# Tuning a nanobody against a bacterial globin domain

The target is a globin domain-containing protein from Planctomycetota, and the sequence used here may be one domain of it. The site is a mostly helical surface with an adjoining loop, where charged and hydrophobic side chains lie close together.

Target sequence: MDINESVEAILSDKQVMCELFFRRFLEKHPEARQYFADADMTKQANFLTIALAIIEDHYEHEYRTTEHYLKVLGTRHRKWGIPVELYAPFRDCLLETMAEFHGDDWTEELAGQWRKAIDKATETMLEGYDHTYIY

Starting nanobody: QVQLVESGGGLVQAGGSLRLSCVVSGSTISDNSGGWYRQAPGKQRELVAAITSGGGTYYVDSVKGRFTISKDNAKKTVYLQMNSLKPEDTADYFCNLFLYRGGMRAVWGQGTQVTVSS

Predicted structure:
């Protein structure tokens, strides 16, 4: 299984992925509960899986439109008051959740690809904390 | 159908104590996450305290050392012990439960008023 196939599998079962992720994340970081108080679970599953597809696409292609989207997303997070310090815990929980979701299809190679992809997207999003990007 | 009913609010003098209770019906609480929020008039609702399924806790800085969240899985109840109450703690207090299974969702109670007089 490569990173593209991983995204396809996640998109096929996005509510399961979202449920596993948010249980893990909120159990480890209960302070993050404040950012999801009025969350619609269907919308959260869509946002998470769209973000994963964009992270994968940015990793493989580095299109300027994808890069700009990530910068704008970073600016939106800053305006919502999401602290930079939550990005690493979010990544770690996301990788752990992917490992659980994929089971035997989760390899060290796939884990390395996803870690690189998420770290690359994080660097791009954090530019939206230092500068304001909008459409 | 999952329902949350808060109780224990009321009028109290500054420096006093109250214990809020949130009784859950239609679900368990052992595998779910609980929280207490408050909303003062004209202000946004804020998270006051949270308790994870595993018993981990969080408190907003303004209540640390004064408030304690706890739960009783057998009684299906989430508690907020509020000590050393201040007029700034005056608000409607809402219990919230995150149900992780069945497509994760938040369930809210109707709230209980806490008024702290100076």
């Amino acid at each position: 299984m490569d990173i593209n196939e991983s995204v396809e599998a996640i998109l096929s079962d996005k509510q399961v992925m979202c449920e596993l992720f948010f249980r893990r994340f909120l159990e480890k970081h209960p302070e993050a509960r404040q950012y999801f108080a009025d969350a619609d679970m269907t919308k959260q599953a869509n946002f998470l899986t769209i973000a994963l597809a964009i992270i994968e696409d940015h990793y493989e292609h580095e299109y300027r439109t994808t890069e700009h989207y990530l910068k704008v997303l970073g600016t939106r997070h800053r305006k919502w008051g999401i602290p930079v310090e939550l990005y690493a815990p979010f990544r770690d929980c996301l990788l752990e959740t992917m490992a659980e979701f994929h089971g035997d299809d989760w390899t060290e190679e796939l884990a390395g690809q996803w870690r690189k992809a998420i770290d690359k997207a994080t660097e791009t999003m954090l530019e939206g904390y230092d500068h304001t990007y909008i459409y | 159908q999952v329902q949350l009913v808060e109780s224990g609010g009321g009028l109290v003098q500054a420096g006093g104590s109250l214990r809020l209770s949130c009784v859950v019906s239609g679900s368990t609480i052992s595998d779910n996450s609980g929280g207490w929020y408050r909303q003062a008039p004209g202000k946004q609702r804020e998270l006051v305290a949270a308790i994870t399924s595993g018993g981990g806790t969080y408190y907003v800085d303004s209540v640390k050392g004064r408030f304690t969240i706890s739960k009783d899985n057998a009684k299906k109840t989430v508690y907020l012990q509020m000590n050393s109450l201040k007029p700034e703690d005056t608000a409607d207090y809402f219990c919230n439960l995150f149900l992780y299974r069945g497509g994760m969702r938040a369930v809210w109670g109707q709230g209980t008023q806490v008024t702290v007089s100076s």

Numbering runs sequentially along each chain and follows no antibody scheme. Every structure and outcome here is computed, and none has been measured.

The site runs from Q15 to T42 of the target. It includes the acids E19, E27, E31 and D38, the arginines R23 and R33, and the nonpolar residues F22, L26, P30, F36 and M41.

In the starting model, the nanobody's CDR1 hydrogen-bonds to target R33, CDR2 lies over E27, P30 and E31, and CDR3 reaches across F22, L26, F36 and M41. The framework also takes part, with binder R45 forming a salt bridge to target D38. Each variant is made from, and compared with, the best design up to that point, called the template. All swaps are in the nanobody.

## G54S/R101S/M104V

These swaps give a predicted gain. In CDR3, M104 lay against target F22 and M41, and the shorter, branched valine keeps those partners while adding C18 and E19. Position 101 stays at the margin of the interface, and S54 in CDR2 retains the backbone hydrogen bond that glycine made to target E27.

A snugger fit at 104 is a plausible cause, although the swaps arrive together and none can take the credit. This variant becomes the template.

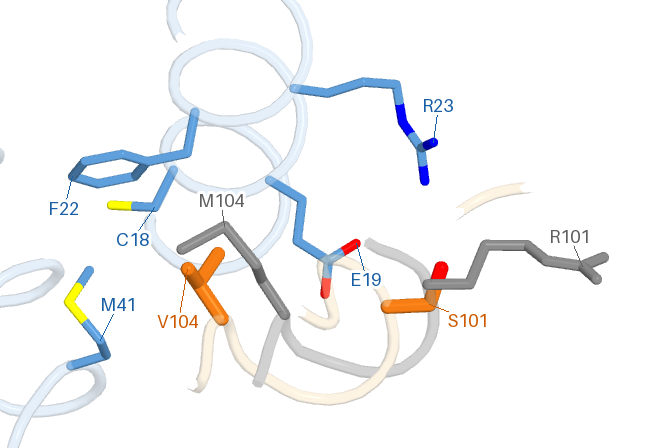
M104V and R101S beside target C18, E19, F22, R23 and M41, with old side chains gray, new ones orange and target residues blue. Throughout, dashed lines are the polar contacts of just the one model drawn; some don't hold up in repeat predictions, and the text doesn't count them.

## D31L/T52V/S53M

The result is a large predicted loss, and the variant cannot be placed reliably on the target. In the template, D31 of CDR1 makes a backbone hydrogen bond to target R23. In CDR2, T52 rests on target E27 and P30, and S53 hydrogen-bonds to E27. Every replacement is hydrophobic, so the likely problem is the removal of polar groups beside charged target residues.

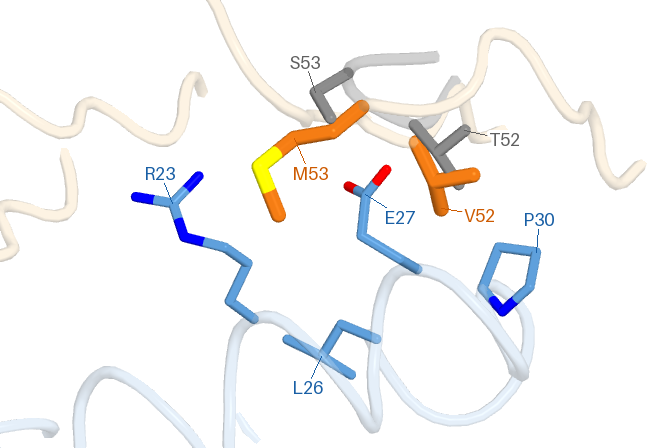
T52V and S53M laid onto the template's pose, near target R23, L26, E27 and P30.

## Y100F/A106V

This CDR3 pair brings a predicted gain. Y100 lay against target F22 and R23, and phenylalanine keeps both, reaches L26 and adds a backbone hydrogen bond to R23. Where A106 only grazed the target, valine settles against its A37 and M41.

Both swaps make the loop more hydrophobic, which may suit this nonpolar patch. Elsewhere, binder T52 gains a hydrogen bond to target E27, while binder N96 and G102 lose backbone bonds. Both swaps are carried into the template.

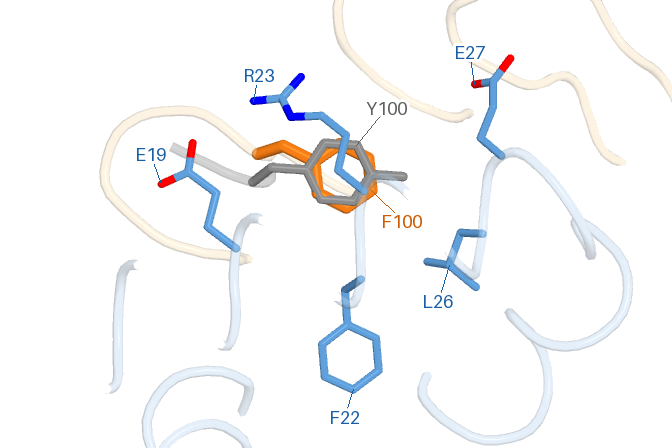
Y100F among target E19, F22, R23, L26 and E27.

## Y58T/F100N/G102L

A large predicted loss follows, with no dependable binding arrangement. Y58 in CDR2 had covered target P30 and E31, and F100 had covered F22, R23 and L26. Small polar side chains probably cannot replace the broad faces of these rings. G102 had little contact with the target, but leucine there may restrict how CDR3 bends.

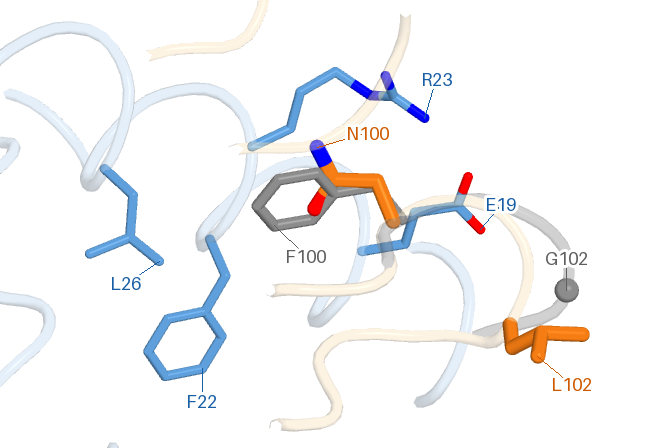
F100N and G102L overlaid on the template's pose, with target E19, F22, R23 and L26.

## A50P/L97F/S101F

Here the predicted loss is large, and the model finds no convincing placement. A50 in CDR2 had rested on target P30. Proline removes a backbone NH and could distort the strand at that point. L97 and S101 in CDR3 were only at the fringe of the interface, so their contacts say little about the effect of the added rings.

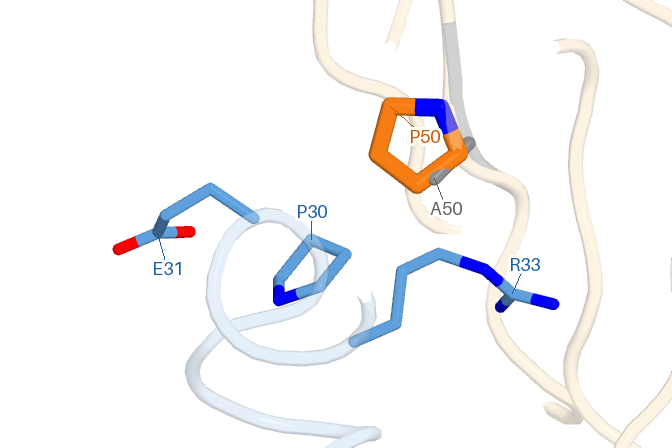
A50P placed on the template's pose, near target P30, E31 and R33.

## S54V/F98H

This pair produces a large predicted loss and leaves the binding geometry uncertain. In the template, F98 of CDR3 nestles against target L26, F36 and R33. Histidine keeps a ring but is smaller and more polar, which probably suits those neighbors less well. Valine at 54 also removes a hydroxyl that bonded to target E27, so either swap could be responsible.

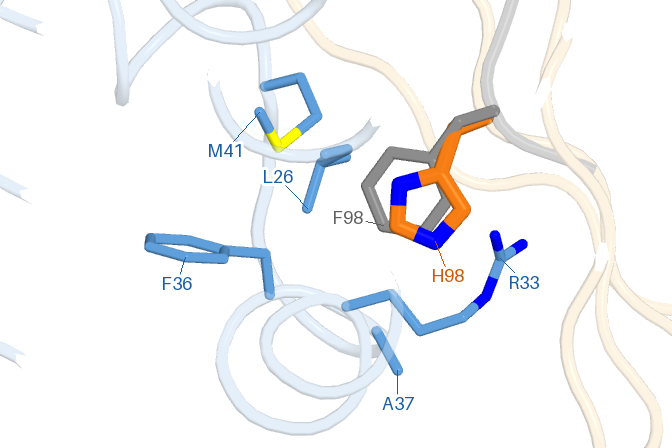
F98H superimposed on the template's pose, among target L26, R33, F36, A37 and M41.

## F98V

On its own, this swap causes a large predicted loss, again without a trustworthy placement. Valine is hydrophobic, but it is probably too short to span target L26, R33 and F36 as the phenyl ring does. Because nothing else changes, the loss can be assigned to position 98.

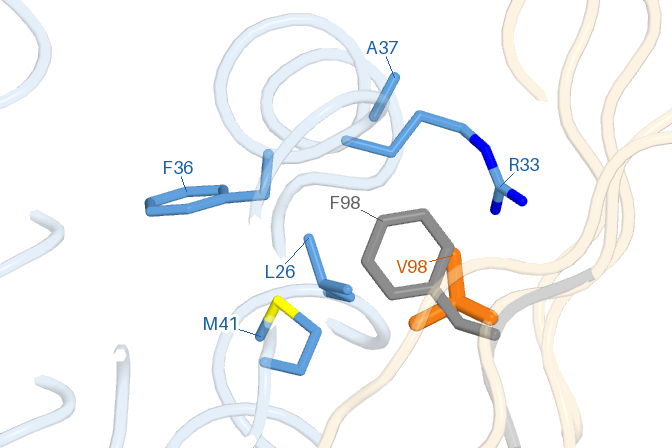
F98V laid onto the template's pose, facing target L26, R33, F36, A37 and M41.

## G34Q/F98G

The outcome is a large predicted loss, with no settled complex. Glycine at 98 removes the side chain that met target L26, R33 and F36. In CDR1, G34 had made a backbone hydrogen bond to target R33, and glutamine may crowd that close approach. The earlier result at 98 suggests that losing the ring could be enough.

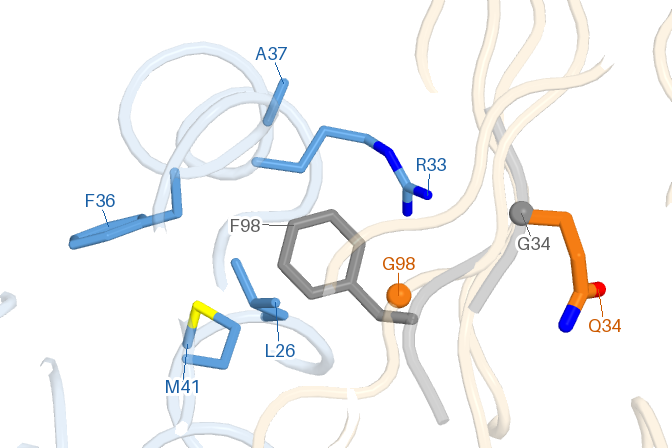
F98G and G34Q overlaid on the template's pose, beside target L26, R33, F36, A37 and M41.

## S33P

Predicted binding is essentially unchanged. Binder S33 in CDR1 had bonded to target R33 through both backbone and side chain. Proline keeps the backbone bond and trades the other for contact with target L26. Nearby, binder S53 loses a hydrogen bond to target E27, and F100 shifts from target L26 toward E19. These changes appear to balance, and the template keeps serine.

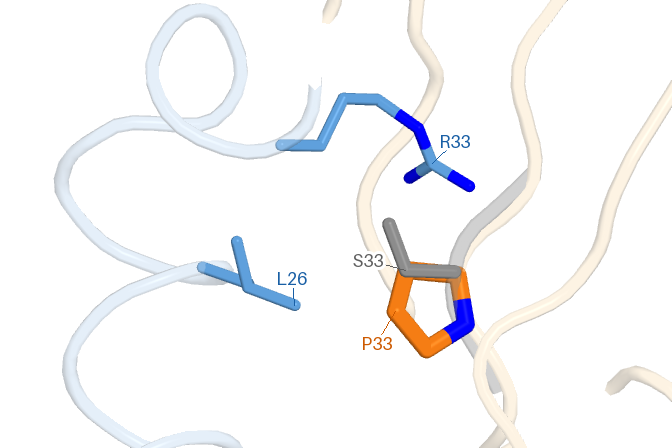
S33P next to target L26 and R33.

## S54Y/L97F/F98I

This variant shows a large predicted loss, although it still docks. I98 touches target L26 and R33 but misses F36, which phenylalanine reached. Y54 keeps the backbone bond to target E27 but replaces serine's side-chain bond with simple packing. F97 remains peripheral, as leucine was.

Several bonds around target R33 also rearrange. The reduced reach at 98 fits the earlier results, though the accompanying swaps may contribute.

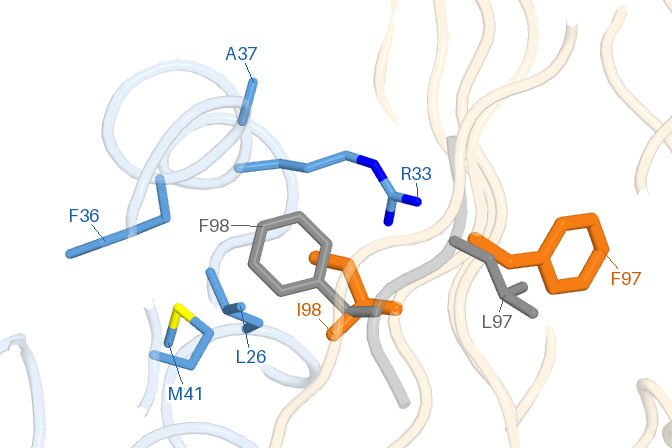
F98I and L97F near target L26, R33, F36, A37 and M41.

## F98Q

Glutamine alone gives a large predicted loss, and its complex cannot be modelled reliably. It has length, but it offers a flexible chain and a polar amide where target L26, R33 and F36 had met a flat ring. Together with the valine result, this suggests that position 98 needs both bulk and hydrophobicity.

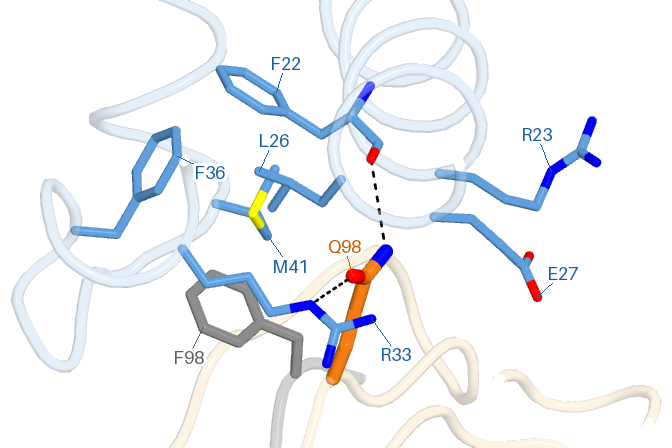
F98Q with target F22, R23, L26, E27, R33, F36 and M41.

## F100Y

Restoring tyrosine makes no appreciable difference to predicted binding. Like phenylalanine, it lies against target F22, R23 and L26, although the backbone bond to R23 disappears. The ring seems to matter more than the presence of a hydroxyl.

This reversal also separates the earlier Y100F/A106V pair, pointing to A106V as the likelier source of that gain. The template retains F100.

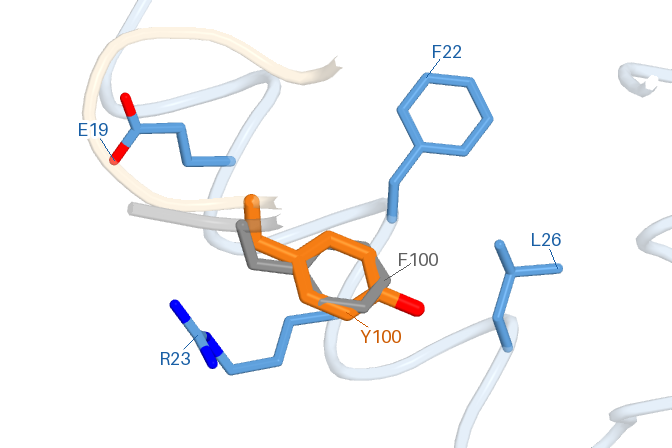
F100Y beside target E19, F22, R23 and L26.

## T52V/L97I/F100I

Together these swaps lead to a large predicted loss and an unresolved placement. Valine resembles T52 in shape but lacks the hydroxyl for its bond to target E27. Isoleucine at 100 removes the aromatic face that lay over target F22, R23 and L26. Either could explain the result, while the slight contact of L97 with target R33 offers little guidance.

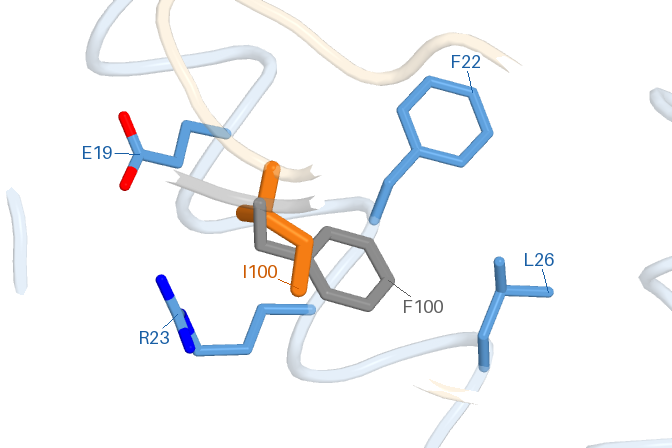
F100I placed on the template's pose, near target E19, F22, R23 and L26.

## N96D

This single CDR3 swap yields a predicted gain. N96 had hydrogen-bonded to target R33, and aspartate turns that contact into a salt bridge. The side chains are nearly the same size, so the added negative charge probably strengthens the pairing without requiring more room.

The gain comes even though binder Y37 loses its hydrogen bond to target R33 and binder S54 loses its backbone bond to E27. D96 joins the template.

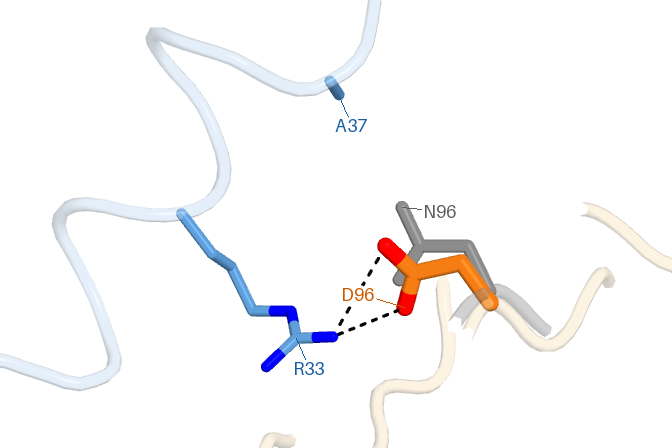
N96D beside target R33 and A37.

## G102L/V106A

The pair gives a large predicted loss, with no credible docked arrangement. In this template, G102 only skims target E19, and V106 lightly touches F36, A37 and M41, so the contacts alone do not explain the size of the loss. Leucine may disturb a turn that depends on glycine's flexibility, and alanine undoes a swap linked to an earlier gain.

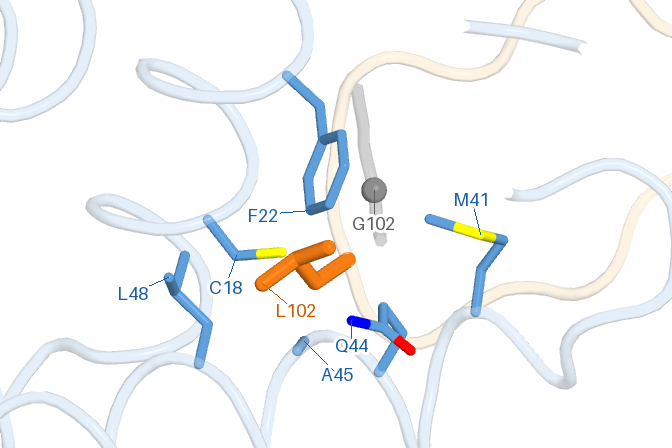
G102L superimposed on the template's pose, with target C18, F22, M41, Q44, A45 and L48.

## S33W/G34S/G103D

These swaps come with a large predicted loss. Binder W33 finds new contacts with target L26, P30 and R33, including a hydrogen bond to the P30 backbone. However, the bonds that binder S33 and G34 made to target R33 are gone, and neither binder S34 nor D103 holds a stable contact.

The salt bridge from framework R45 to target D38 also breaks. The bulky tryptophan may displace the nanobody, costing more than its own contacts supply.

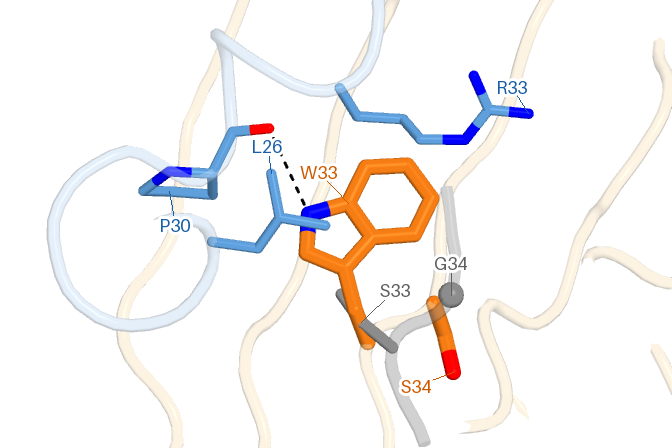
S33W and G34S near target L26, P30 and R33.

## F100W/V106K

This variant registers a predicted loss. W100 still lies against target F22 and R23 but misses L26. K106 rests on target A37 and brings a positive charge close to R33, where repulsion is likely. Binder F98 also loses contact with target F36, and V104 with F22. Charge and disturbed packing could both contribute, and the template stays as it is.

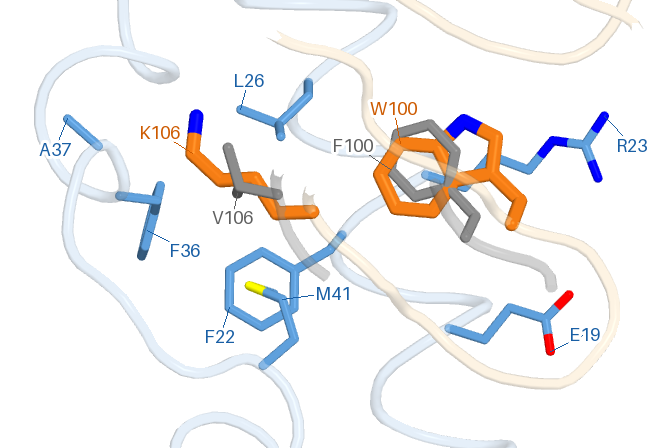
F100W and V106K among target E19, F22, R23, L26, F36, A37 and M41.

## The resulting design

The best design overall carries G54S/N96D/Y100F/R101S/M104V/A106V. It shows a large predicted gain over the starting nanobody, and its interface is modelled with confidence.

Final nanobody: QVQLVESGGGLVQAGGSLRLSCVVSGSTISDNSGGWYRQAPGKQRELVAAITSSGGTYYVDSVKGRFTISKDNAKKTVYLQMNSLKPEDTADYFCDLFLFSGGVRVVWGQGTQVTVSS

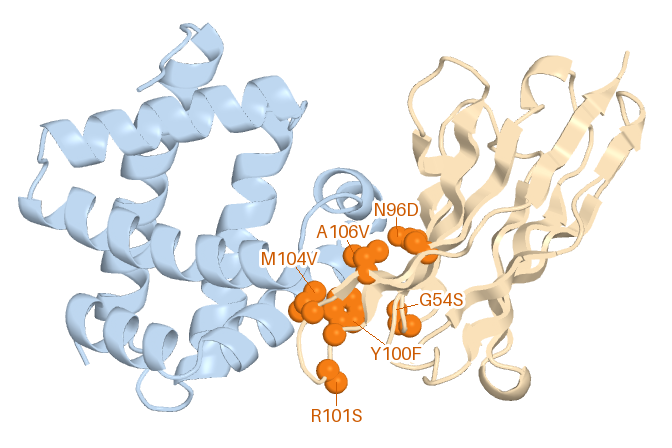
The whole final complex, with the target pale blue, the nanobody pale orange and side chains that differ from the start as orange spheres.

## What this target wants from a binder

The predictions favor a CDR3 that covers the target's hydrophobic patch. The clearest requirement is binder F98, set against target L26, R33, F36 and M41. Every variant that replaces it suffers a large predicted loss, including the single swaps to valine and glutamine. Position 100 accepts phenylalanine or tyrosine over target F22, R23 and L26. Compact valines appear to suit 104 and 106, with the evidence stronger for 106.

Around that patch, the models favor polar partners for the target's charges. Target R33 pairs with an aspartate at binder 96 and takes backbone bonds from binder 33 and 34, where serine or proline serves at 33. The hydroxyls of binder T52, S53 and S54 meet target E27. Binder R45 pairs with target D38, and binder Y58 covers target P30 and E31.

Above all, the predictions argue against giving up the ring at 98. With less certainty, because these swaps come in combinations, they also disfavor hydrophobic replacements at 52 to 54, nonaromatic residues at 100, added bulk at binder 33, 34 or 102, and a positive charge near target R33.